The target is a DRBM domain-containing protein from Rhizoctonia solani, and the sequence shown may be just one domain of it. The site spans a helical surface and a neighbouring strand, and the binder is a nanobody, numbered sequentially along its chain. All structures and binding effects here are computed predictions, not measurements, and may be mistaken.

Target sequence: MSRQPDPVMTLNNILQRQGRTNALLWKETSVGPAHDPTWTVTAFIDRVEYGYGTCPRKMDARQEAARKVIFLTWLFRL

Starting nanobody: EVQLVESGGGLVQAGGFLRLSCELRGSDTNLDAIAWFRQAPGKEREFVAGMRGDTRYEEFVKGRFTISRDNAKSTVYLQMSSLKPEDTAIYFCARVNPRLRSTRILDFLYWGRGTQVTVSS

Structure prediction before any mutation:
């Protein structure tokens, strides 16, 4: 956890307040050997791609993606 | 129609300063819902700073950059200080276009052509 709230939890809360509880979907892919993978996790809201994270651990990639999405939900005020 | 024109990029040494400008031209030069993004070689464009009523900054900025505007000149600025080699990128300004639809959210923006920032060590 970086310094404050979990980005994935924060994003879920933003979407709940907007009445968009089931709009968020995650696509998870990996490359490399099973003992040393690189994960990419991509966030979609209503089938629109918002951003992705790439990390050795899947959850870290998801957190990176969520952080990017939070800025975009603010910029677009969806 | 809206056109965004970035300027102010260049080559600076680490610890240096640059001020980037983004001038809006065309029929709608409102300076709301504008953001700076950057793209290093081989990477995706990433948010840097934005202005929509209030301002927000990505965490890697750490107080080194300040977004501001001059309404009379239809221009948004990114004041960059304490520059590091990892800040090397093409910097783009972008503005929300509420009428565009696409499969990617970044395609919902009017984009400038970018200005190169190179920070040498």
């Amino acid at each position: 956890m970086s310094r404050q709230p979990d980005p994935v939890m924060t994003l879920n809360n933003i979407l709940q307040r907007q009445g968009r509880t089931n709009a968020l979907l995650w696509k998870e892919t990996s490359v490399g050997p099973a003992h040393d993978p690189t994960w990419t996790v991509t966030a979609f809201i209503d089938r629109v791609e918002y951003g992705y994270g790439t990390c050795p651990r899947k959850m870290d990639a998801r957190q990176e993606a969520a952080r990017k999405v939070i800025f975009l939900t603010w910029l677009f005020r969806l | 129609e809206v056109q965004l024109v970035e300027s102010g990029g260049g080559l600076v040494q680490a610890g240096g300063f640059l001020r980037l400008s983004c001038e809006l031209r065309g029929s709608d030069t409102n300076l709301d819902a504008i953001a700076w993004f950057r793209q290093a070689p081989g990477k995706e464009r990433e948010f840097v700073a934005g202005m929509r009523g209030d301002t927000r900054y990505e965490e890697f900025v750490k107080g080194r950059f300040t977004i501001s505007r001059d309404n009379a000149k239809s221009t948004v600025y990114l004041q960059m200080s304490s520059l590091k080699p990892e800040d090397t990128a093409i910097y783009f300004c972008a503005r929300v276009n509420p009428r565009l639809r696409s499969t990617r959210i970044l395609d919902f923006l009017y984009w400038g052509r970018g200005t190169q920032v190179t920070v040498s060590s």

The target's helix presents K68, I70, F71, L72, W74, L75 and F76, its strand presents V48, E49, Y50 and Y52, and R47 and R77 lie in loops. Each candidate is compared with the parent sequence, the best design up to that point. Substitutions are always in the binder.

Q: G50 in CDR2 grazes target W74, and T103 in CDR3 shares a backbone hydrogen bond with target E49. Is the G50D, T103G candidate predicted to bind less or more avidly than the parent sequence?

A: Far less avidly, with no reliable binding mode found. Aspartate may crowd a charge against the greasy helix, while glycine may loosen the backbone that pairs with the strand.

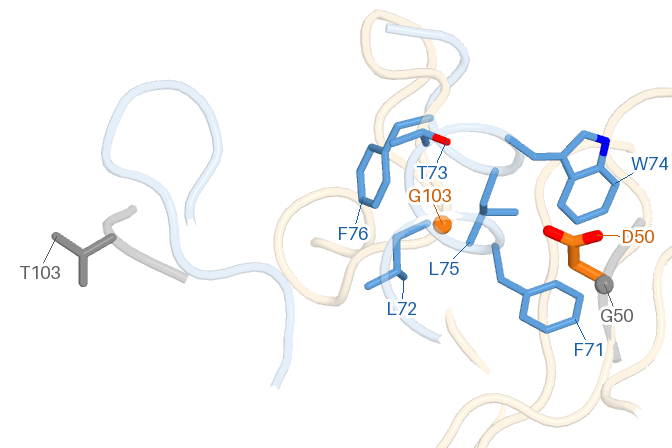
G50D and T103G overlaid on the parent's pose near target F71 to F76, with old side chains gray, new ones orange and target residues blue. Each close-up shows one of several predicted models, with close polar atoms joined by dashes; only those that persist from model to model count as bonds in the text.

Q: R52 in CDR2 rests against target W74, L75 and R77 and hydrogen-bonds to the latter two. S102 in CDR3 brushes target V48. What's the likely effect of R52Y with S102Y?

A: Likely a large loss in binding. The placement becomes uncertain, perhaps because one or both rigid rings fit poorly.

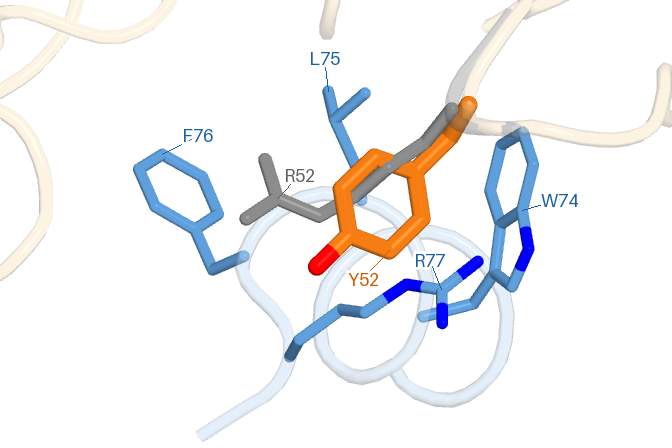
R52Y overlaid on the parent's pose, beside target W74, L75, F76 and R77.

Q: In CDR2, Y57 skims target F71 and E58 lies against it. Is the Y57R, E58D candidate predicted to bind more tightly?

A: No; predicted binding is weaker. R57 now meets F71, but the shorter D58 has no lasting contact. The binder shifts, losing its F47 packing and D54 hydrogen bond to target W74, and its R52 hydrogen bond to target L75. The new contact apparently cannot repay those losses.

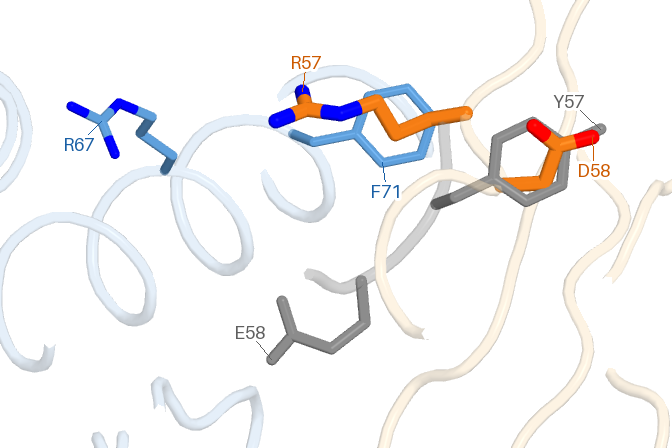
Y57R and E58D near target R67 and F71, with the old binder overlaid on the new pose.

Q: R56 in CDR2 lies along target F71 and W74, and L109 in CDR3 touches target F76. Should we expect less or more avid binding from R56F with L109E?

A: Much less avid binding, and the model cannot settle on a pose. A carboxylate against the nonpolar F76 is a plausible cause, though R56F may contribute.

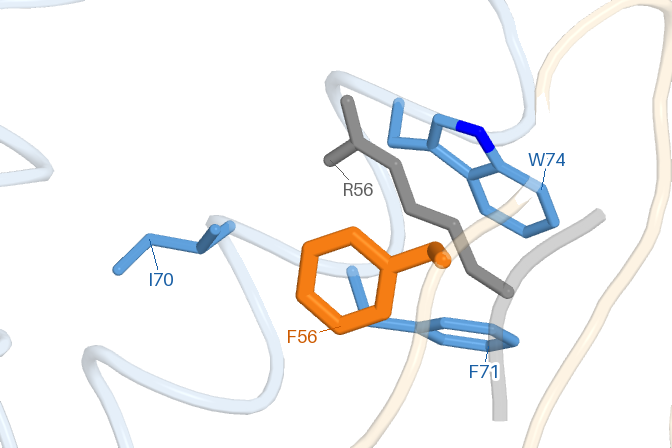
R56F beside target I70, F71 and W74.

Q: In CDR1, N30 has no steady contact and A33 only grazes target L75. What's the likely effect of N30S with A33G?

A: Likely no real change. Both positions stay peripheral, which probably explains the tolerance. Binder D32 gains a salt bridge to target R77 without evident benefit, and the parent sequence stays.

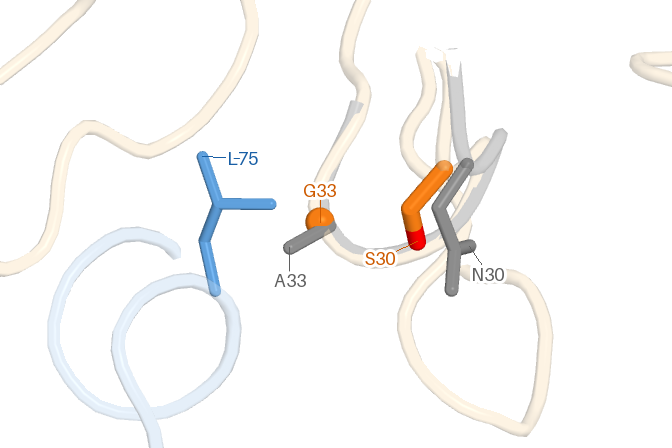
N30S and A33G, shown with target L75.

Q: G50 and S102 make only glancing contact, with target W74 and V48 respectively. Does the G50I, S102I candidate bind more tightly in the model?

A: No; it is far weaker and has no dependable pose. Both replacements tried at G50 accompany large losses, so space there may be too tight for a larger residue, charged or greasy.

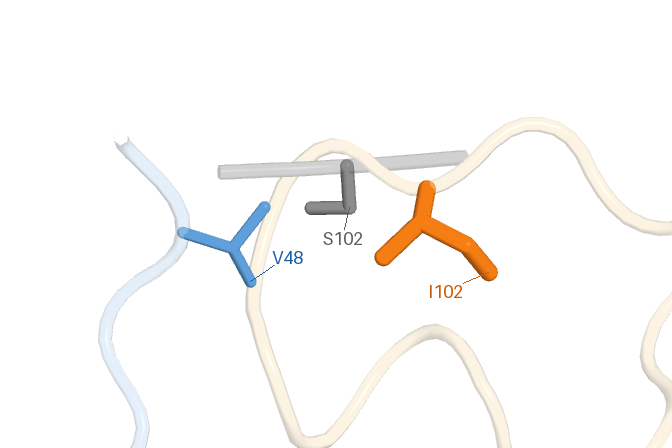
S102I overlaid on the parent's pose, next to target V48.

Q: R56 covers target F71 and W74, while S102 sits at the edge of target V48. Is the R56Y, S102T candidate predicted to bind less or more avidly?

A: Less avidly. Both new residues keep their partners, and binder F37 and I105 reach target F71 and L72 respectively. However, binder F47 leaves target W74, E58 leaves F71 and F108 leaves V48. A ring at 56 may disturb packing that flexible arginine accommodates.

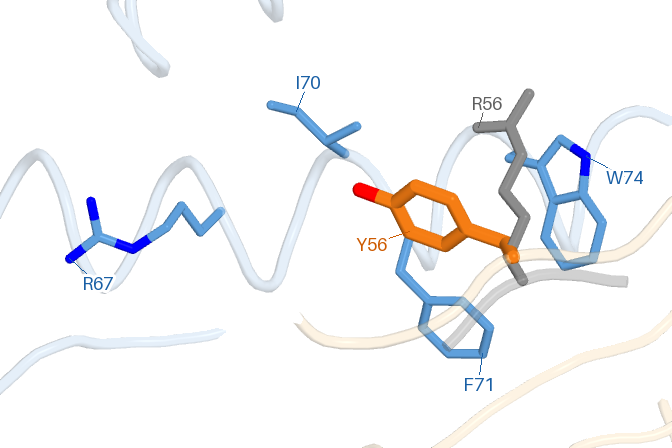
R56Y beside target R67, I70, F71 and W74.

Q: I34 in CDR1 lightly touches target L75, as Y57 does target F71. What's the likely effect of I34T with Y57R?

A: Likely a large loss, with no trustworthy pose. Such faint contacts do not explain it. Position 34 usually points into a nanobody's core, so a polar residue might unsettle the fold.

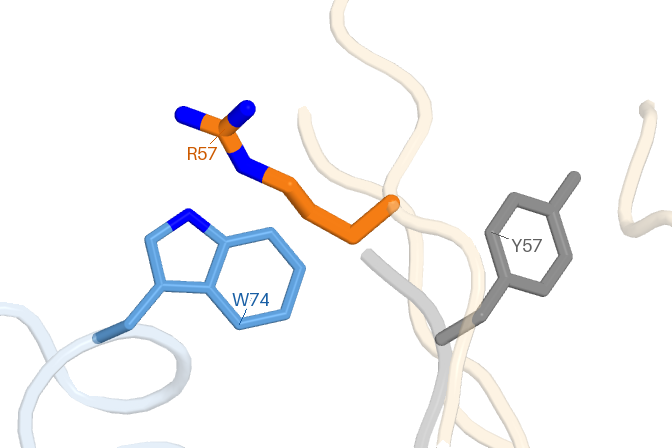
Y57R overlaid on the parent's pose, shown with target W74.

Q: R52 contacts target W74, L75 and R77, and L109 leans on target F76. Is tighter binding predicted for R52P with L109Y?

A: No; predicted binding is much weaker, and the docking is unresolved. Proline lacks a backbone NH and could distort CDR2, while tyrosine brings a hydroxyl toward a nonpolar patch.

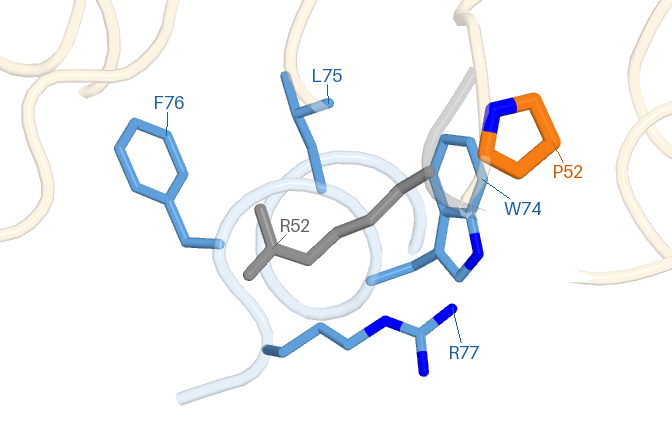
R52P overlaid on the parent's pose, beside target W74, L75, F76 and R77.

Q: R52 hydrogen-bonds to the backbone of target L75, whereas E59 in CDR2 has no regular partner. Would the R52W, E59Q candidate be expected to bind less or more avidly?

A: Far less avidly, with no convincing placement. Tryptophan may be unable to reproduce that hydrogen bond, but an effect of removing E59's charge cannot be excluded.

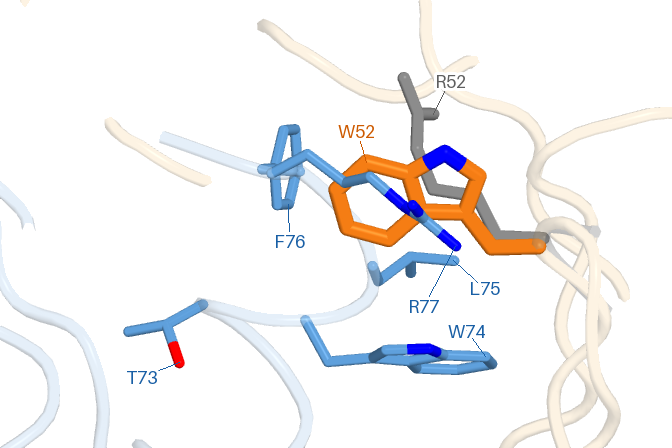
R52W overlaid on the parent's pose, near target T73 to R77.

Q: E58 touches target F71. I105 in CDR3 nestles among target V48, Y50 and F76 and pairs its backbone with E49. What's the likely effect of E58Y with I105Y?

A: Likely a large loss, and the pose is again in doubt. Tyrosine may be too big for the space that isoleucine fills between strand and helix.

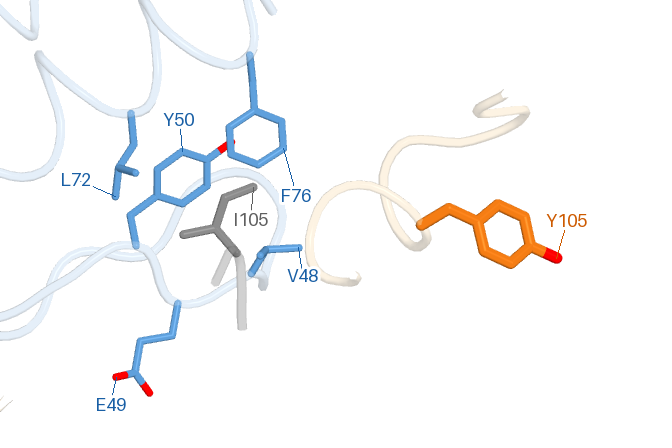
I105Y overlaid on the parent's pose, among target V48, E49, Y50, L72 and F76.

Q: In CDR3, V96 sits against target L75 and F76, and L109 against F76 alone. Is the V96P, L109F candidate predicted to bind more tightly?

A: Yes, it is, and it becomes the parent sequence. P96 keeps both contacts, while F109 spans target L72, L75 and F76. Binder I105 also reaches L72 and E58 forms a salt bridge with target R67, though D54 stops packing against W74. Phenylalanine probably covers the hydrophobic patch more fully, and proline may stiffen the loop, but their contributions cannot be separated.

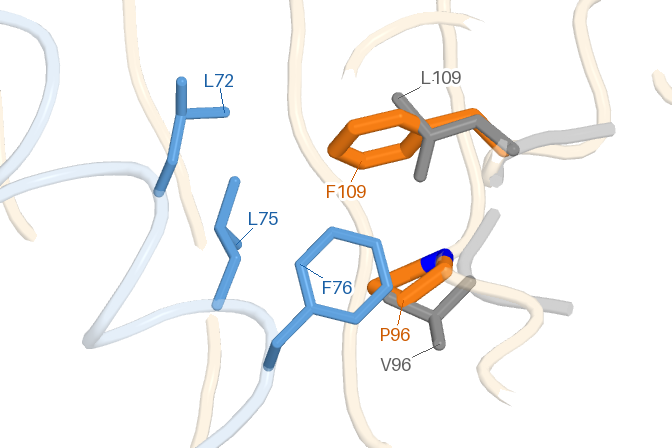
V96P and L109F beside target L72, L75 and F76.

Q: In CDR3, L100 has no persistent contact and F108 rests on target V48 and F76. Is the L100R, F108R candidate predicted to bind less or more avidly?

A: More avidly, so both substitutions join the parent sequence. R100 remains free of steady contact, and R108 touches the same two residues, so the contacts do not explain the gain. Arginine's hydrocarbon stem may supply the packing while its charged tip stays in water.

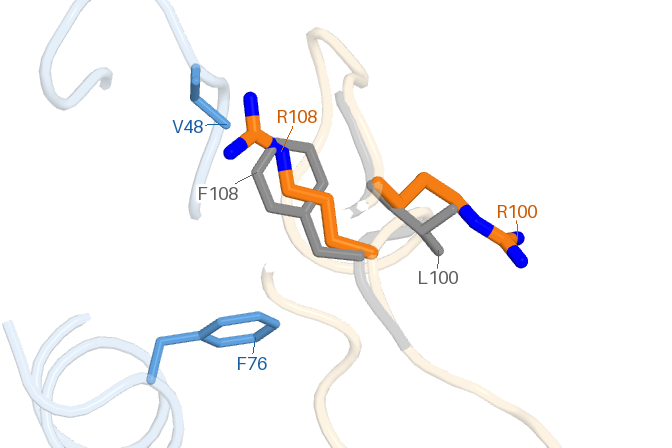
L100R and F108R, shown with target V48 and F76.

Q: I105 now contacts target V48, Y50, L72 and F76 and pairs with E49, while R108 touches V48 and F76. What's the likely effect of I105Y with R108F?

A: Likely a large loss. Y105 touches target Y50, G51 and L72 but gives up V48, F76 and the backbone bond. F108 adds Y50, yet binder F47 loses target W74 and L75. Misfit of the tyrosine is the likelier cause, since both I105Y candidates fare badly, although undoing F108R may also cost something.

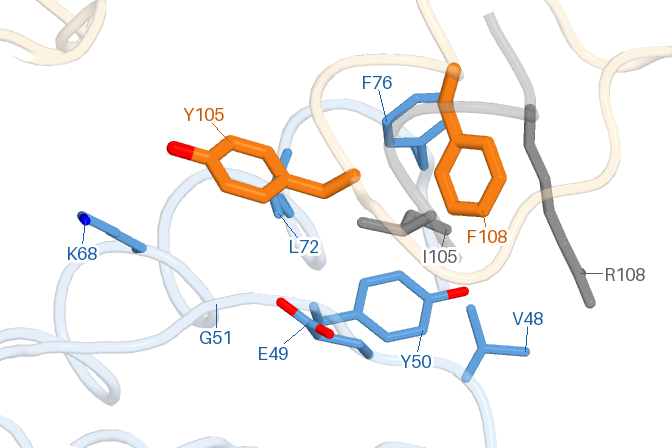
I105Y and R108F among target V48, E49, Y50, G51, K68, L72 and F76.

Q: T103 pairs its backbone with target E49, and R108 lies on target V48 and F76. Does the model show tighter binding for T103N with R108Y?

A: No; modelled binding is weaker. Both positions keep their contacts, leaving no structural explanation. The result fits a preference for arginine over a ring at 108, but N103 could be responsible.

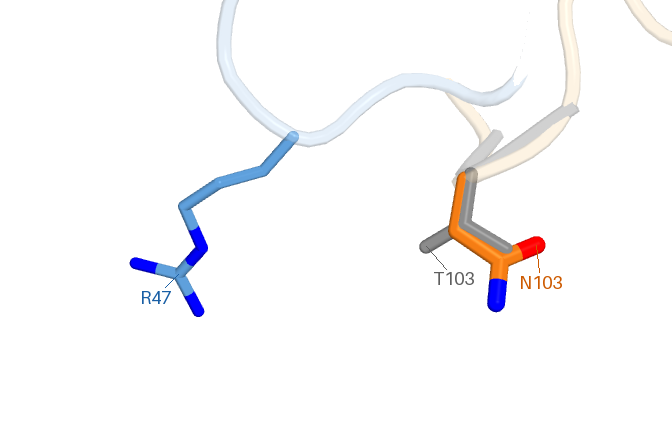
T103N beside target R47.

Q: R52 contacts target W74, L75 and the like-charged R77, and T103 bonds to the backbone of target E49. Is the R52T, T103K candidate predicted to bind less or more avidly?

A: About equally avidly, so the parent sequence stands. T52 touches W74 and L75 and hydrogen-bonds to W74, while K103 keeps the backbone pairing. Binder D32 gains a hydrogen bond to target R77, and E59 meets target R67. These gains and relief of charge repulsion may offset arginine's lost contacts.

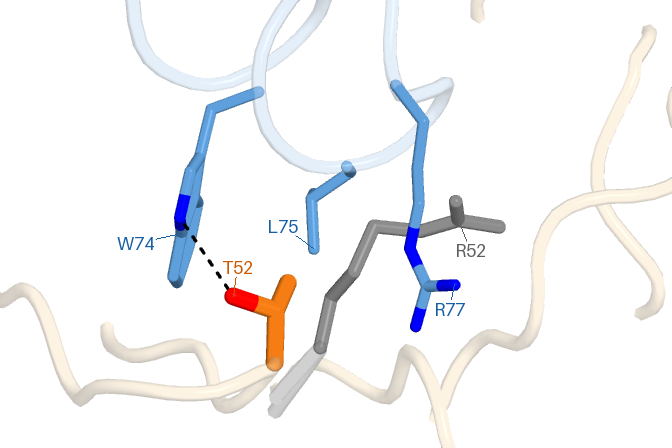
R52T beside target W74, L75 and R77.

Q: R52 reaches target W74, L75 and R77, and P96 sits on target L75 and F76. What's the likely effect of R52W with P96I?

A: Likely a loss. Both keep their packing partners, W52 makes a backbone hydrogen bond to R77, and binder I105 and L106 add contacts with target E49 and L72 respectively. The hydrogen bond to L75 disappears, though, and losing it or proline's rigidity may outweigh the additions.

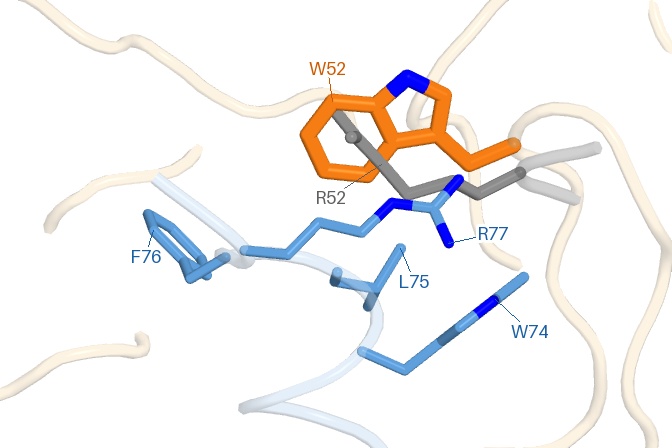
R52W beside target W74, L75, F76 and R77.

Q: I34 brushes target L75, and F109 covers target L72, L75 and F76. Is the I34Q, F109D candidate expected to bind more tightly?

A: No; expected binding is far weaker. Q34 still just brushes L75, but D109 retains only F76. Binder F47 loses L75 and I105 loses L72, although L106 picks up L72. A short acid probably leaves the hydrophobic patch poorly covered, and a polar residue at 34 may add to the damage.

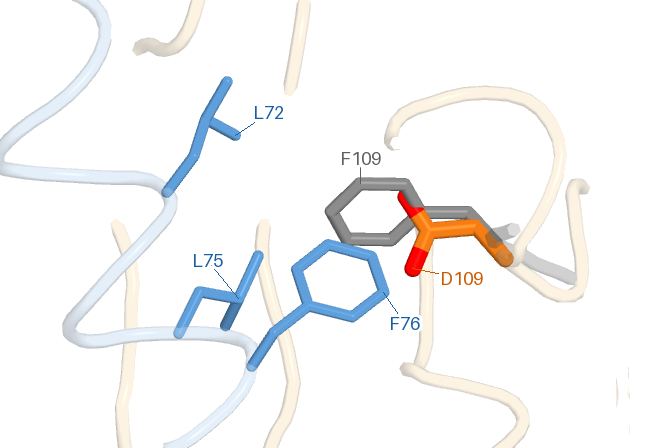
F109D beside target L72, L75 and F76.

The best design overall carries V96P, L100R, F108R and L109F, all in CDR3. It is predicted to bind far better than the starting nanobody, with a confidently modelled interface.

Final nanobody: EVQLVESGGGLVQAGGFLRLSCELRGSDTNLDAIAWFRQAPGKEREFVAGMRGDTRYEEFVKGRFTISRDNAKSTVYLQMSSLKPEDTAIYFCARPNPRRRSTRILDRFYWGRGTQVTVSS

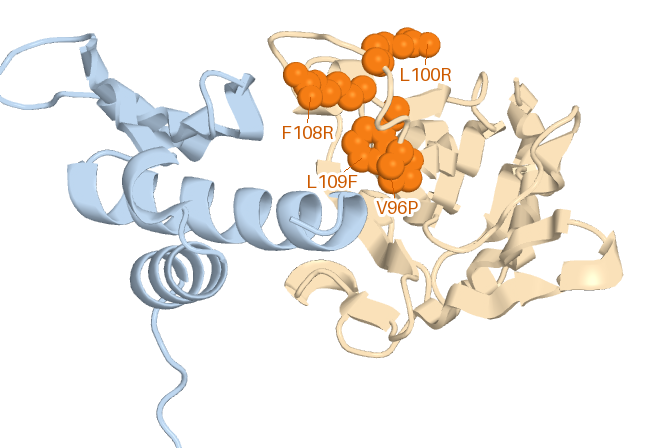
The whole final complex, with the target pale blue, the binder pale orange and side chains that differ from the start as orange spheres.

The predictions favor a binder that covers the target's hydrophobic helix while pairing with its strand. Target L72, L75 and F76 are best served by binder F109 together with P96, supported by framework F37 and F47. Isoleucine suits position 105, between strand and helix, and the backbones of 103 and 105 bond to target E49. Arginine is favored at 108, over target V48 and F76, in combination with R100.

Binder F47 and R56 cover target F71 and W74, helped by E58 on F71 and D54's hydrogen bond to W74. Position 52 appears to suit a hydrogen-bonding arginine or threonine, and framework E44 engages target Y52 and K68.

The predictions disfavor acids at 109, tyrosine at 105, rings at 52 and 56, larger residues at 50 and 102, arginine at 57 and polar residues at 34. Every substitution comes with a partner, so each of these preferences remains an inference.